A leucine on a helix of the bacterial antitoxin HipB lies in the middle of the site that this nanobody is modelled to cover.

The target, HipB from Pseudomonadota: MDFYFSTESEIRVELGQRLAKLRIAKSLTQSELALKAGVGIATLQRFEQGEGATLSTFIRLMTALGAIQELDILAQTKDVTINALEQYHALKDRKRVAKKKS

The starting nanobody: QVQLQESGGGLVQAGGSLRLSCATSTHLSRINGVAWFRQAPGKEREFVAVLYLSQGSADYANSVKNRFTISRDNAKNTVYLQMNSLKPEDTAVYYCAADSPVKGSSSGDYVINWGQGTQVTVSS

Folding the sequences together gives this model.
Amino acid sequence: MDFYFSTESEIRVELGQRLAKLRIAKSLTQSELALKAGVGIATLQRFEQGEGATLSTFIRLMTALGAIQELDILAQTKDVTINALEQYHALKDRKRVAKKKS
Amino acid sequence: QVQLQESGGGLVQAGGSLRLSCATSTHLSRINGVAWFRQAPGKEREFVAVLYLSQGSADYANSVKNRFTISRDNAKNTVYLQMNSLKPEDTAVYYCAADSPVKGSSSGDYVINWGQGTQVTVSS
């Protein structure tokens, strides 16, 4: 799915389905994930059906699924270009040091 | 509706141990899972450990792995949290939560019931 061409409702449905697939891949029932996340089972069910949730609920669910690191890249902005240049130079310097090892 | 009672909290020095108990009002065979959460003053409640009773599997927050162990005693209808190598950052109110089927539900609905909490204080 291309989110650029999607409605909010279509994105909510897709994210709900993706979370359900990840939960199933980890062999968790809805009640088991809800328990680990500390959220109501009805709240999880509504999210998986595409009805949305609070940001706090989404974060709790992703954390309980061991997938919170997937959010690391979201909403990074203009500092990405500057940071990429800084990382490129830092990586260049590390490679020079590593090649000098006897 | 399942009722939960935590006990075993108290004051302990850093490096010490405590065992928390979560006594349930029904047989553990009627409970799908029991989890522990904790909440420090001014912070959000966070997950600590879960025991899925039908599978017998357990899972832990990274901050407590290898220090905390969740276990059960079916005869006493009790789930335990053994806390070793305690640190001041473990200071919190600890809550148990249980996931069980809603009695009389034709759709097989589940509910999470919470205990009232027990205070754990770890001094440096």

Residues are numbered sequentially along each chain, with no antibody numbering scheme. That leucine is target L35, and at the start binder residues A35, V50, D99 and I112 surround it. Nearby, binder Y52 and Q55 meet target E32, binder F47 and D59 meet target K36, and binder F37 and W114 rest against target G38.

Each step makes one mutation in the template, the best design so far. All structures and effects on binding described here are computer predictions, and none comes from an experiment.

## Step 1: N32R

What happens when N32R puts an arginine into the binder's CDR1?

Predicted affinity rises, and this variant becomes the template. The asparagine only grazes target S31, and the longer arginine grazes both S31 and I41. Meanwhile, binder E44 loses its salt bridge to target R60, and binder D99 loses its hydrogen bond and packing with S31. These contacts do not explain the gain.

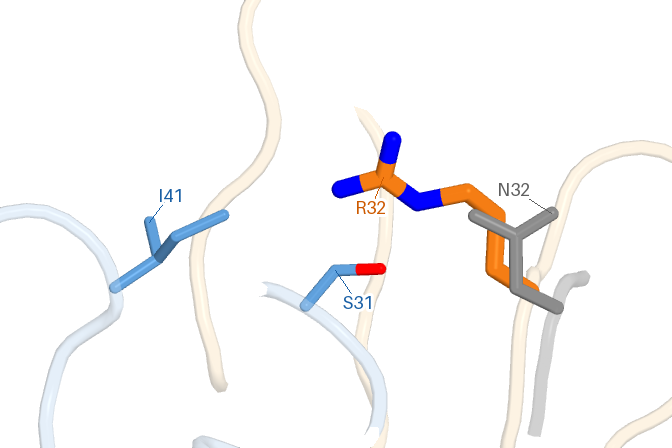
N32R is shown beside target S31 and I41, with the old side chain gray, the new one orange and target residues blue. Each close-up shows one of several predicted models, with close polar atoms joined by dashes; the text counts only contacts that most of the models share.

## Step 2: Y110H

How does the design respond to Y110H, which gives CDR3 a smaller ring?

It is predicted to bind far worse, so the template keeps Y110. The tyrosine makes only light contact with target I41, yet with histidine the binder cannot be placed reliably. So slight a contact hardly explains the loss, though the tyrosine may help CDR3 hold its shape.

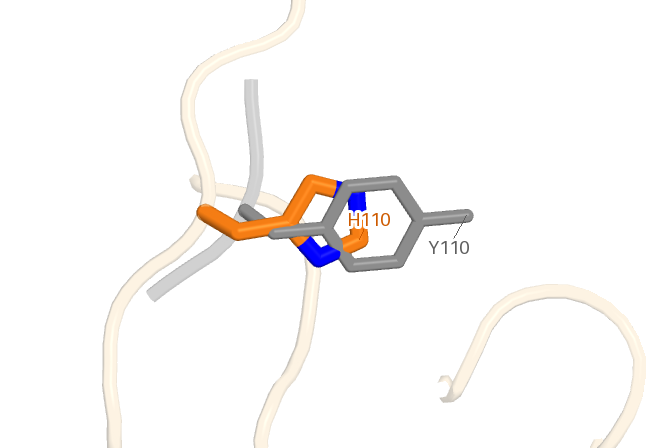
Y110H is shown with no target residue near enough to be drawn.

## Step 3: A35R

What does A35R do at the end of CDR1?

This mutation is expected to hurt badly and is dropped. The methyl group of binder A35 sits against target L35, whereas the arginine variant has no dependable binding position. A long, charged side chain probably cannot fit this snug, nonpolar spot.

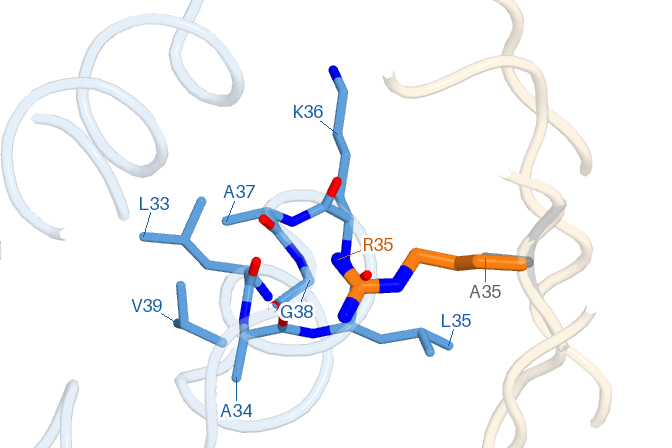
A35R is laid onto the template's pose, alongside target residues L33 through V39.

## Step 4: Q55R

What follows when Q55R brings a positive charge to CDR2?

The variant is expected to be a stronger binder. In the template, Q55 only brushes target E32. Arginine forms a salt bridge with that glutamate and a hydrogen bond to the backbone of target S27, so its reach and hydrogen-bond donors appear well suited to this edge of the site. The template now carries N32R and Q55R.

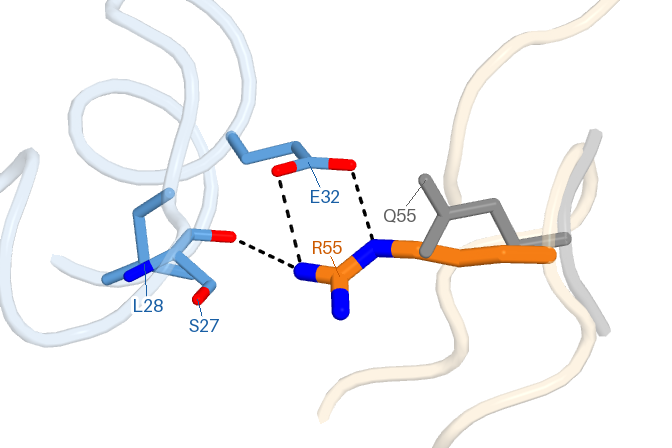
Q55R is shown with target S27, L28 and E32.

## Step 5: S54H

How does S54H, one position earlier in CDR2, affect the design?

Predicted affinity stays about level, and the template keeps its serine. Neither serine nor histidine makes a lasting contact with HipB, which is probably why the added ring matters so little.

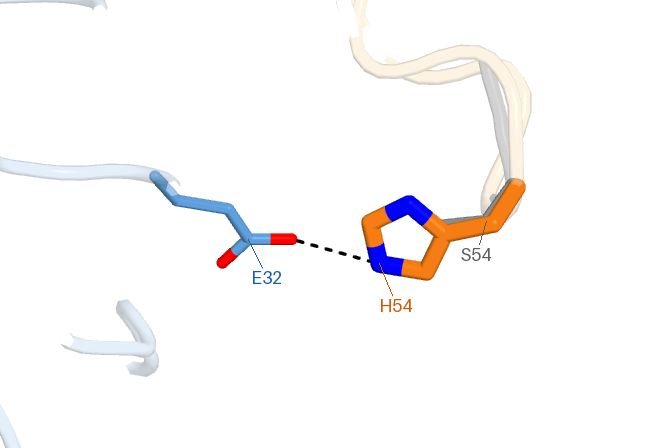
S54H is shown with target E32.

## Step 6: V50R

What comes of V50R, at the start of CDR2?

The result is a much poorer predicted binder and is set aside. Binder V50 makes a hydrophobic contact with target L35, and with arginine no trustworthy complex emerges. As with A35R, the likely trouble is bulk and charge forced against the leucine.

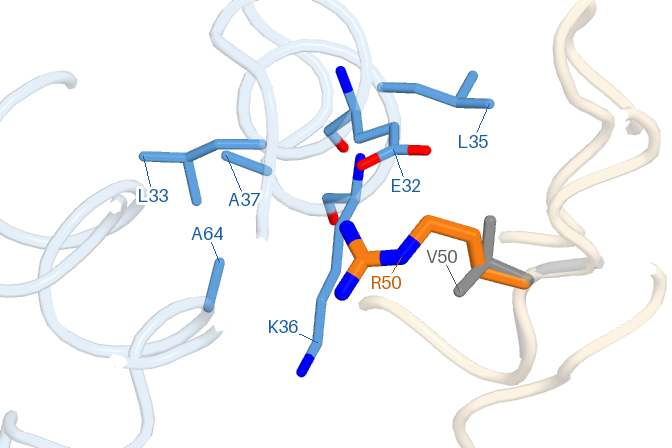
V50R is overlaid on the template's pose, with target residues including E32, L35, K36 and A64.

## Step 7: V50P

And what if V50P puts a proline there?

Predicted affinity falls, so valine stays. Proline lies against target K36 instead of L35. Binder F47 gains contact with target T63 and A64, and binder D59 adds packing against K36. However, binder Y52 loses its hydrogen bond to the target E32 backbone, and binder I112 comes away from target A34 and L35. Proline may distort its strand, and the new contacts seem not to make up for those lost around the leucine.

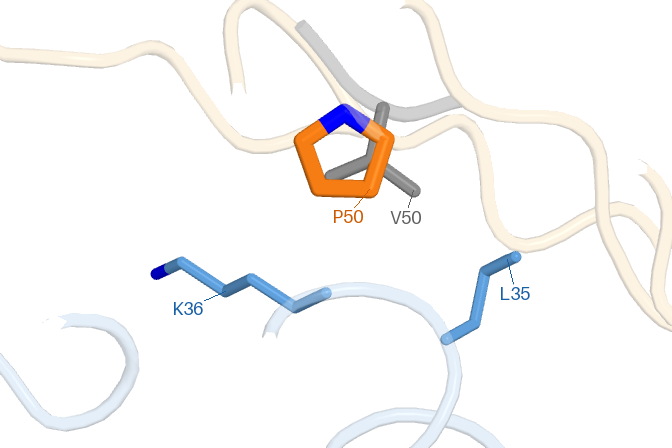
V50P is shown beside target L35 and K36.

## Step 8: S54K

What is the effect of S54K, which adds a lysine to CDR2?

The variant is predicted to bind about as well as the template and is not adopted. Like serine, lysine finds no stable partner on HipB, although target E32 is in the neighbourhood. Merely being near an opposite charge does not guarantee a salt bridge.

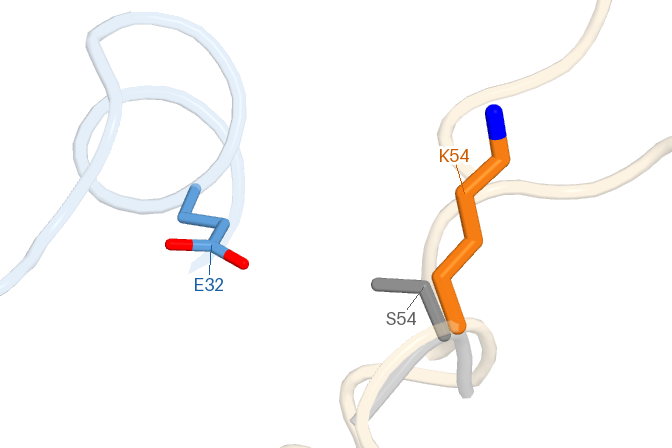
S54K is shown with target E32.

## Step 9: G33E

How does the binder fare when G33E gives a CDR1 glycine an acidic side chain?

It is expected to be a far weaker binder, and glycine is retained. Binder G33 just skims target L35, while the glutamate variant cannot be positioned with confidence. There may be no room for a charged side chain beside the leucine, or the loop may need glycine's backbone freedom.

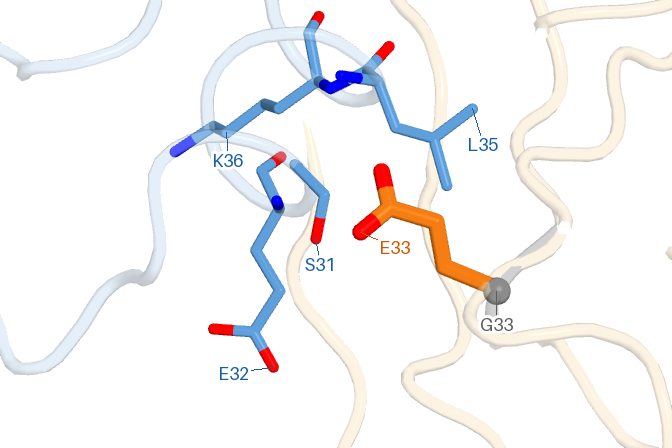
G33E is laid onto the template's pose near target S31, E32, L35 and K36.

## Step 10: D99E

What changes when D99E lengthens a CDR3 acid by one carbon?

The mutation is expected to hurt and is not kept. D99 lightly touches target S31 and L35. Glutamate presses more closely on both, and binder R32 gains a hydrogen bond to S31. In exchange, binder R45 loses its hydrogen bond to the target G38 backbone, and binder I112 loses its packing with target A34. A closer fit in one place seems to loosen the fit elsewhere.

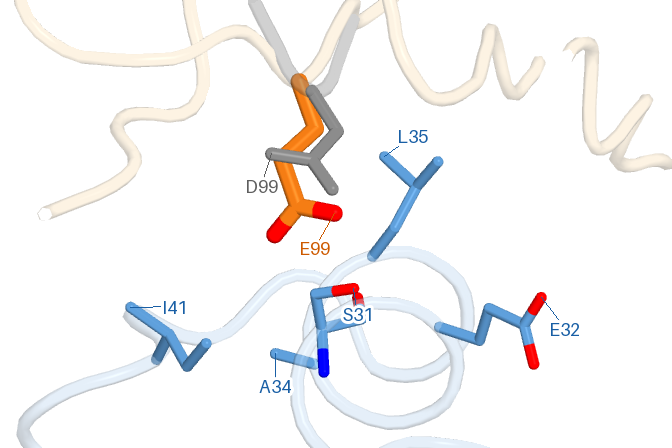
D99E is shown with target S31, E32, A34, L35 and I41.

## Step 11: Y52E

What happens if Y52E trades an aromatic residue in CDR2 for an acid?

Predicted affinity falls sharply, leaving the template unchanged. Binder Y52 lies against target L28 and E32 and hydrogen-bonds to the E32 backbone. With glutamate, the binder's placement becomes uncertain. Losing the ring and hydroxyl is a plausible cause, perhaps compounded by repulsion from E32.

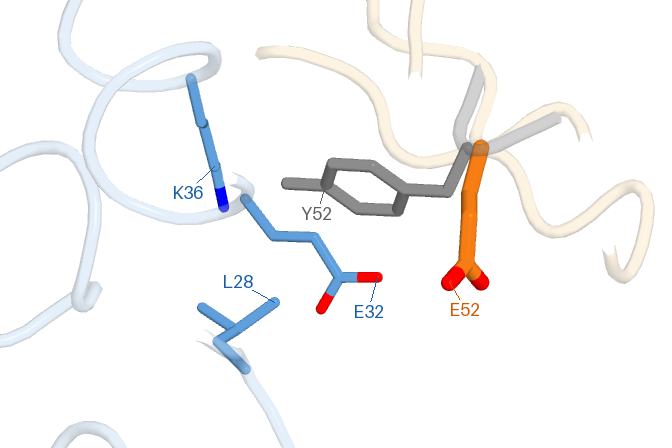
Y52E is overlaid on the template's pose beside target L28, E32 and K36.

## Step 12: Y52A

How does Y52A, with its small neutral side chain, compare with the template?

It too is predicted to bind much worse and is discarded. No reliable arrangement of the two proteins is found. A methyl group can supply neither tyrosine's broad surface against target L28 and E32 nor its hydrogen bond, which suggests that removing these is costly even without added charge.

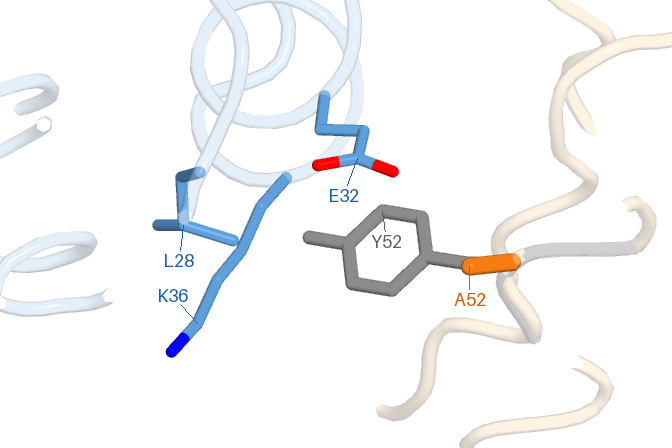
Y52A is laid onto the template's pose with target L28, E32 and K36.

## Step 13: R55E

What does reversing a CDR2 charge with R55E do?

It gives a poorer predicted binder, so arginine remains. The salt bridge to target E32 and the hydrogen bond to the target S27 backbone both disappear. The new glutamate cannot donate such a bond, and its negative charge sits close to that of E32.

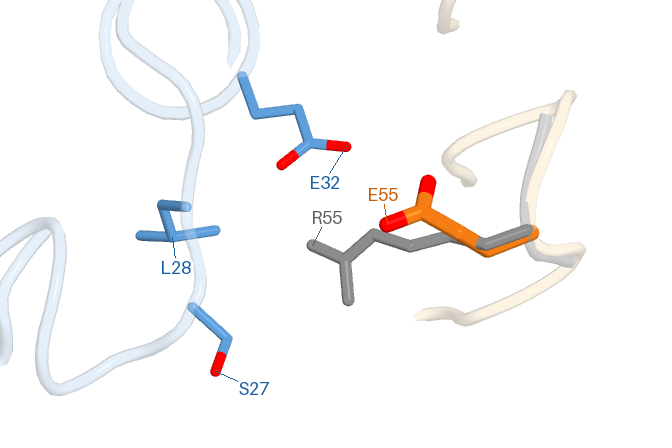
R55E is shown with target S27, L28 and E32.

## Step 14: Y52H

What results from Y52H, which swaps one CDR2 ring for another?

The swap is expected to hurt greatly, and tyrosine stays. The contacts with target L28 and E32 give way to a complex too uncertain to interpret. Histidine is aromatic and can donate a hydrogen bond, but it is probably too short to reach the backbone as tyrosine does.

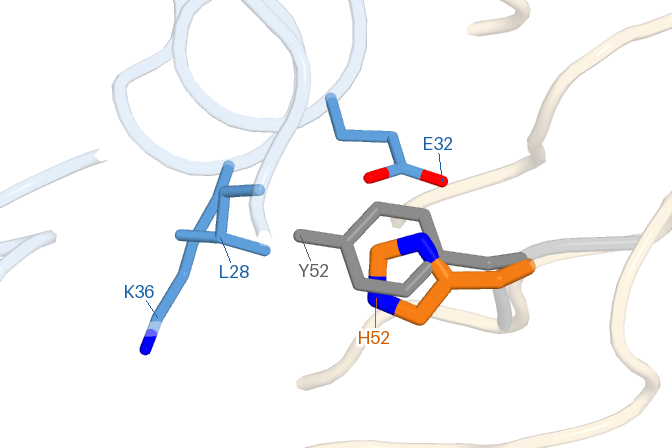
Y52H is placed on the template's pose near target L28, E32 and K36.

## Step 15: Y52D

Where does Y52D, a short acid at the same position, leave the design?

Predicted affinity falls far below the template's, and the mutation is rejected. The variant has no convincing position on HipB. Like glutamate, aspartate lacks the ring that meets target L28 and E32 and the donor for the backbone hydrogen bond, so the same explanation likely applies.

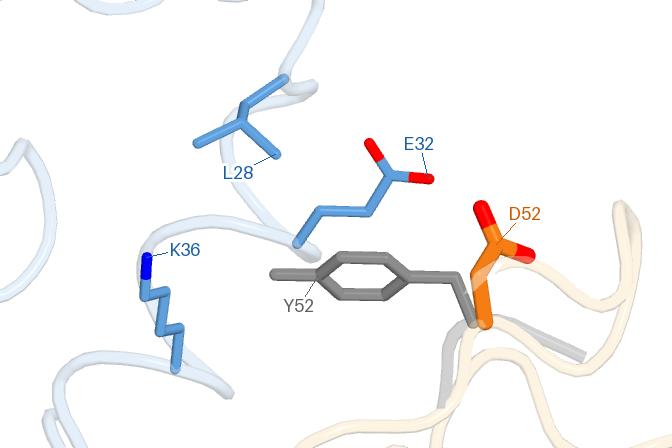
Y52D is overlaid on the template's pose with target L28, E32 and K36.

## Step 16: D99K

How does CDR3 take D99K, a change from acid to base?

This variant is expected to be a much weaker binder, so D99 is kept. Aspartate sits lightly against target S31 and L35, but with lysine the binding geometry is unresolved. Together with D99E, this suggests that extra length is unwelcome here, and the reversed charge may add to the cost.

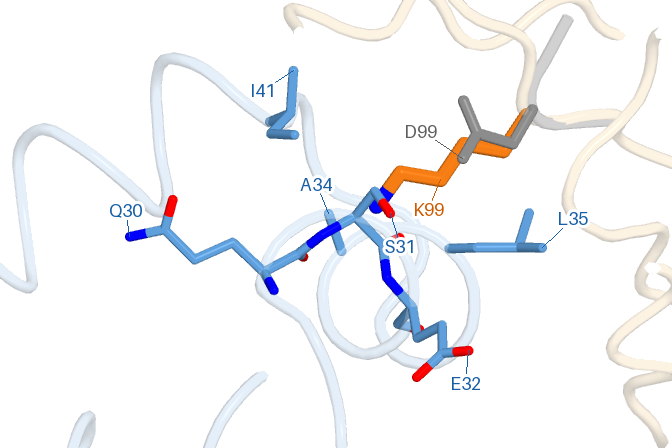
D99K is laid onto the template's pose, with target residues including S31, A34, L35 and I41.

## Step 17: I112D

What follows when I112D makes a nonpolar CDR3 residue acidic?

The design is predicted to bind worse, and the template holds. Isoleucine nestles against target A34 and L35, whereas aspartate keeps no consistent contact and the binder shifts. Binder R32 and D99 gain hydrogen bonds to target S31, and D99 settles against L35. At target G38, however, the backbone hydrogen bond from binder R45 and the packing from binder W114 are lost. Isoleucine's hydrophobic contact probably helps keep the nanobody seated.

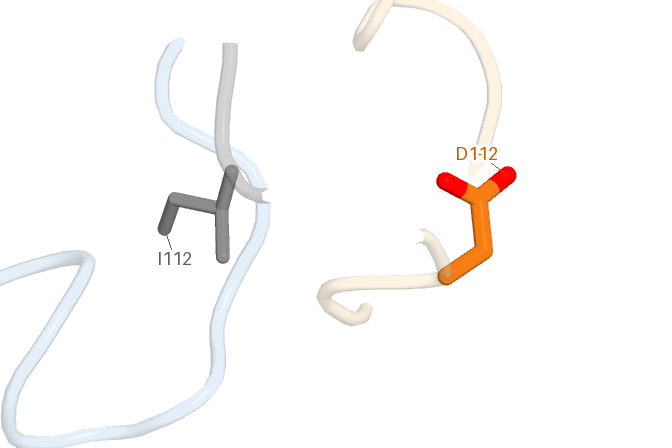
I112D is shown with the old binder laid onto the new pose and no target residue close enough to draw.

## Step 18: R55I

What does a branched, nonpolar side chain do in CDR2, as in R55I?

It makes a far poorer predicted binder and is not carried forward. Isoleucine only grazes target E32, replacing neither arginine's salt bridge nor its hydrogen bond to the target S27 backbone. Those losses probably matter in both R55I and R55E, but the contacts do not explain why isoleucine costs more.

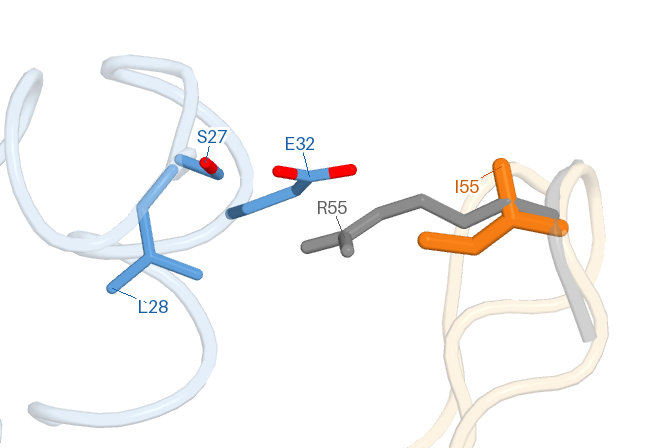
R55I is shown beside target S27, L28 and E32.

## Step 19: Y52W

What happens when Y52W enlarges the aromatic side chain in CDR2?

Predicted affinity falls steeply, and the template keeps Y52. With tryptophan the binder cannot be located reliably on HipB. The larger ring system lacks the hydroxyl and may not fit against target L28 and E32. Taken together, the substitutions here suggest that tyrosine's particular shape and hydrogen bond matter more than aromatic character alone.

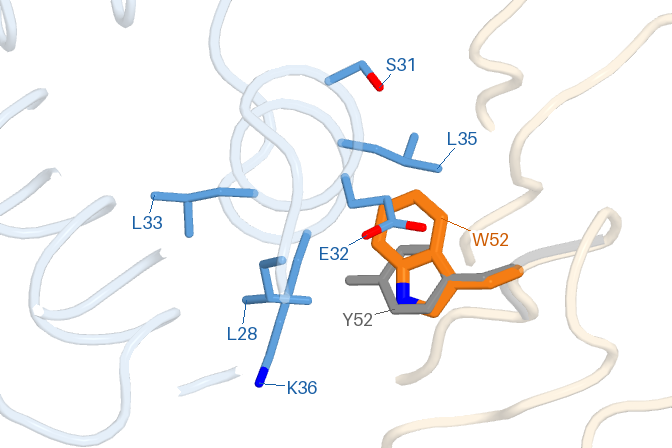
Y52W is laid onto the template's pose, with target residues including L28, E32, L35 and K36.

## The resulting design

The best design overall carries N32R and Q55R, and it is predicted to bind far better than the starting nanobody, with a confidently modelled interface.

Its sequence: QVQLQESGGGLVQAGGSLRLSCATSTHLSRIRGVAWFRQAPGKEREFVAVLYLSRGSADYANSVKNRFTISRDNAKNTVYLQMNSLKPEDTAVYYCAADSPVKGSSSGDYVINWGQGTQVTVSS

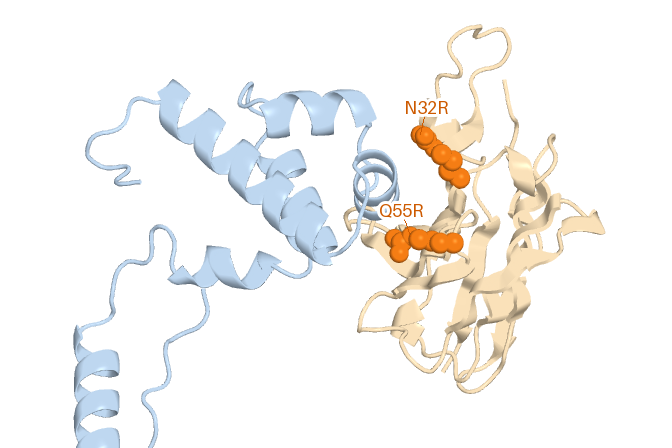
The whole final complex is shown with HipB pale blue, the nanobody pale orange and the side chains from N32R and Q55R as orange spheres.

## What HipB wants from a binder

The predictions favor a compact, nonpolar surround for target L35, supplied by binder A35, V50 and I112. Beside it, they favor tyrosine at binder position 52, to lie against target L28 and E32 and bond to the E32 backbone. At binder position 55 they favor arginine, which pairs with E32 and reaches the target S27 backbone. Arginine is also preferred to asparagine at binder position 32, for reasons the contacts leave open.

Binder F37, R45 and W114 cover target G38, while binder F47 and D59 engage target K36 through packing and a salt bridge. None of these is mutated here, so their individual worth is untested. Binder position 54 accepts histidine or lysine with little predicted effect.

The predictions argue against placing charged side chains at binder positions 33, 35, 50 or 112 around the leucine, against proline at position 50, and against lengthening D99. They also disfavor every tested replacement of binder Y52, R55 and Y110. As binder G33 and Y110 show, even a residue that scarcely meets the target can be costly to change.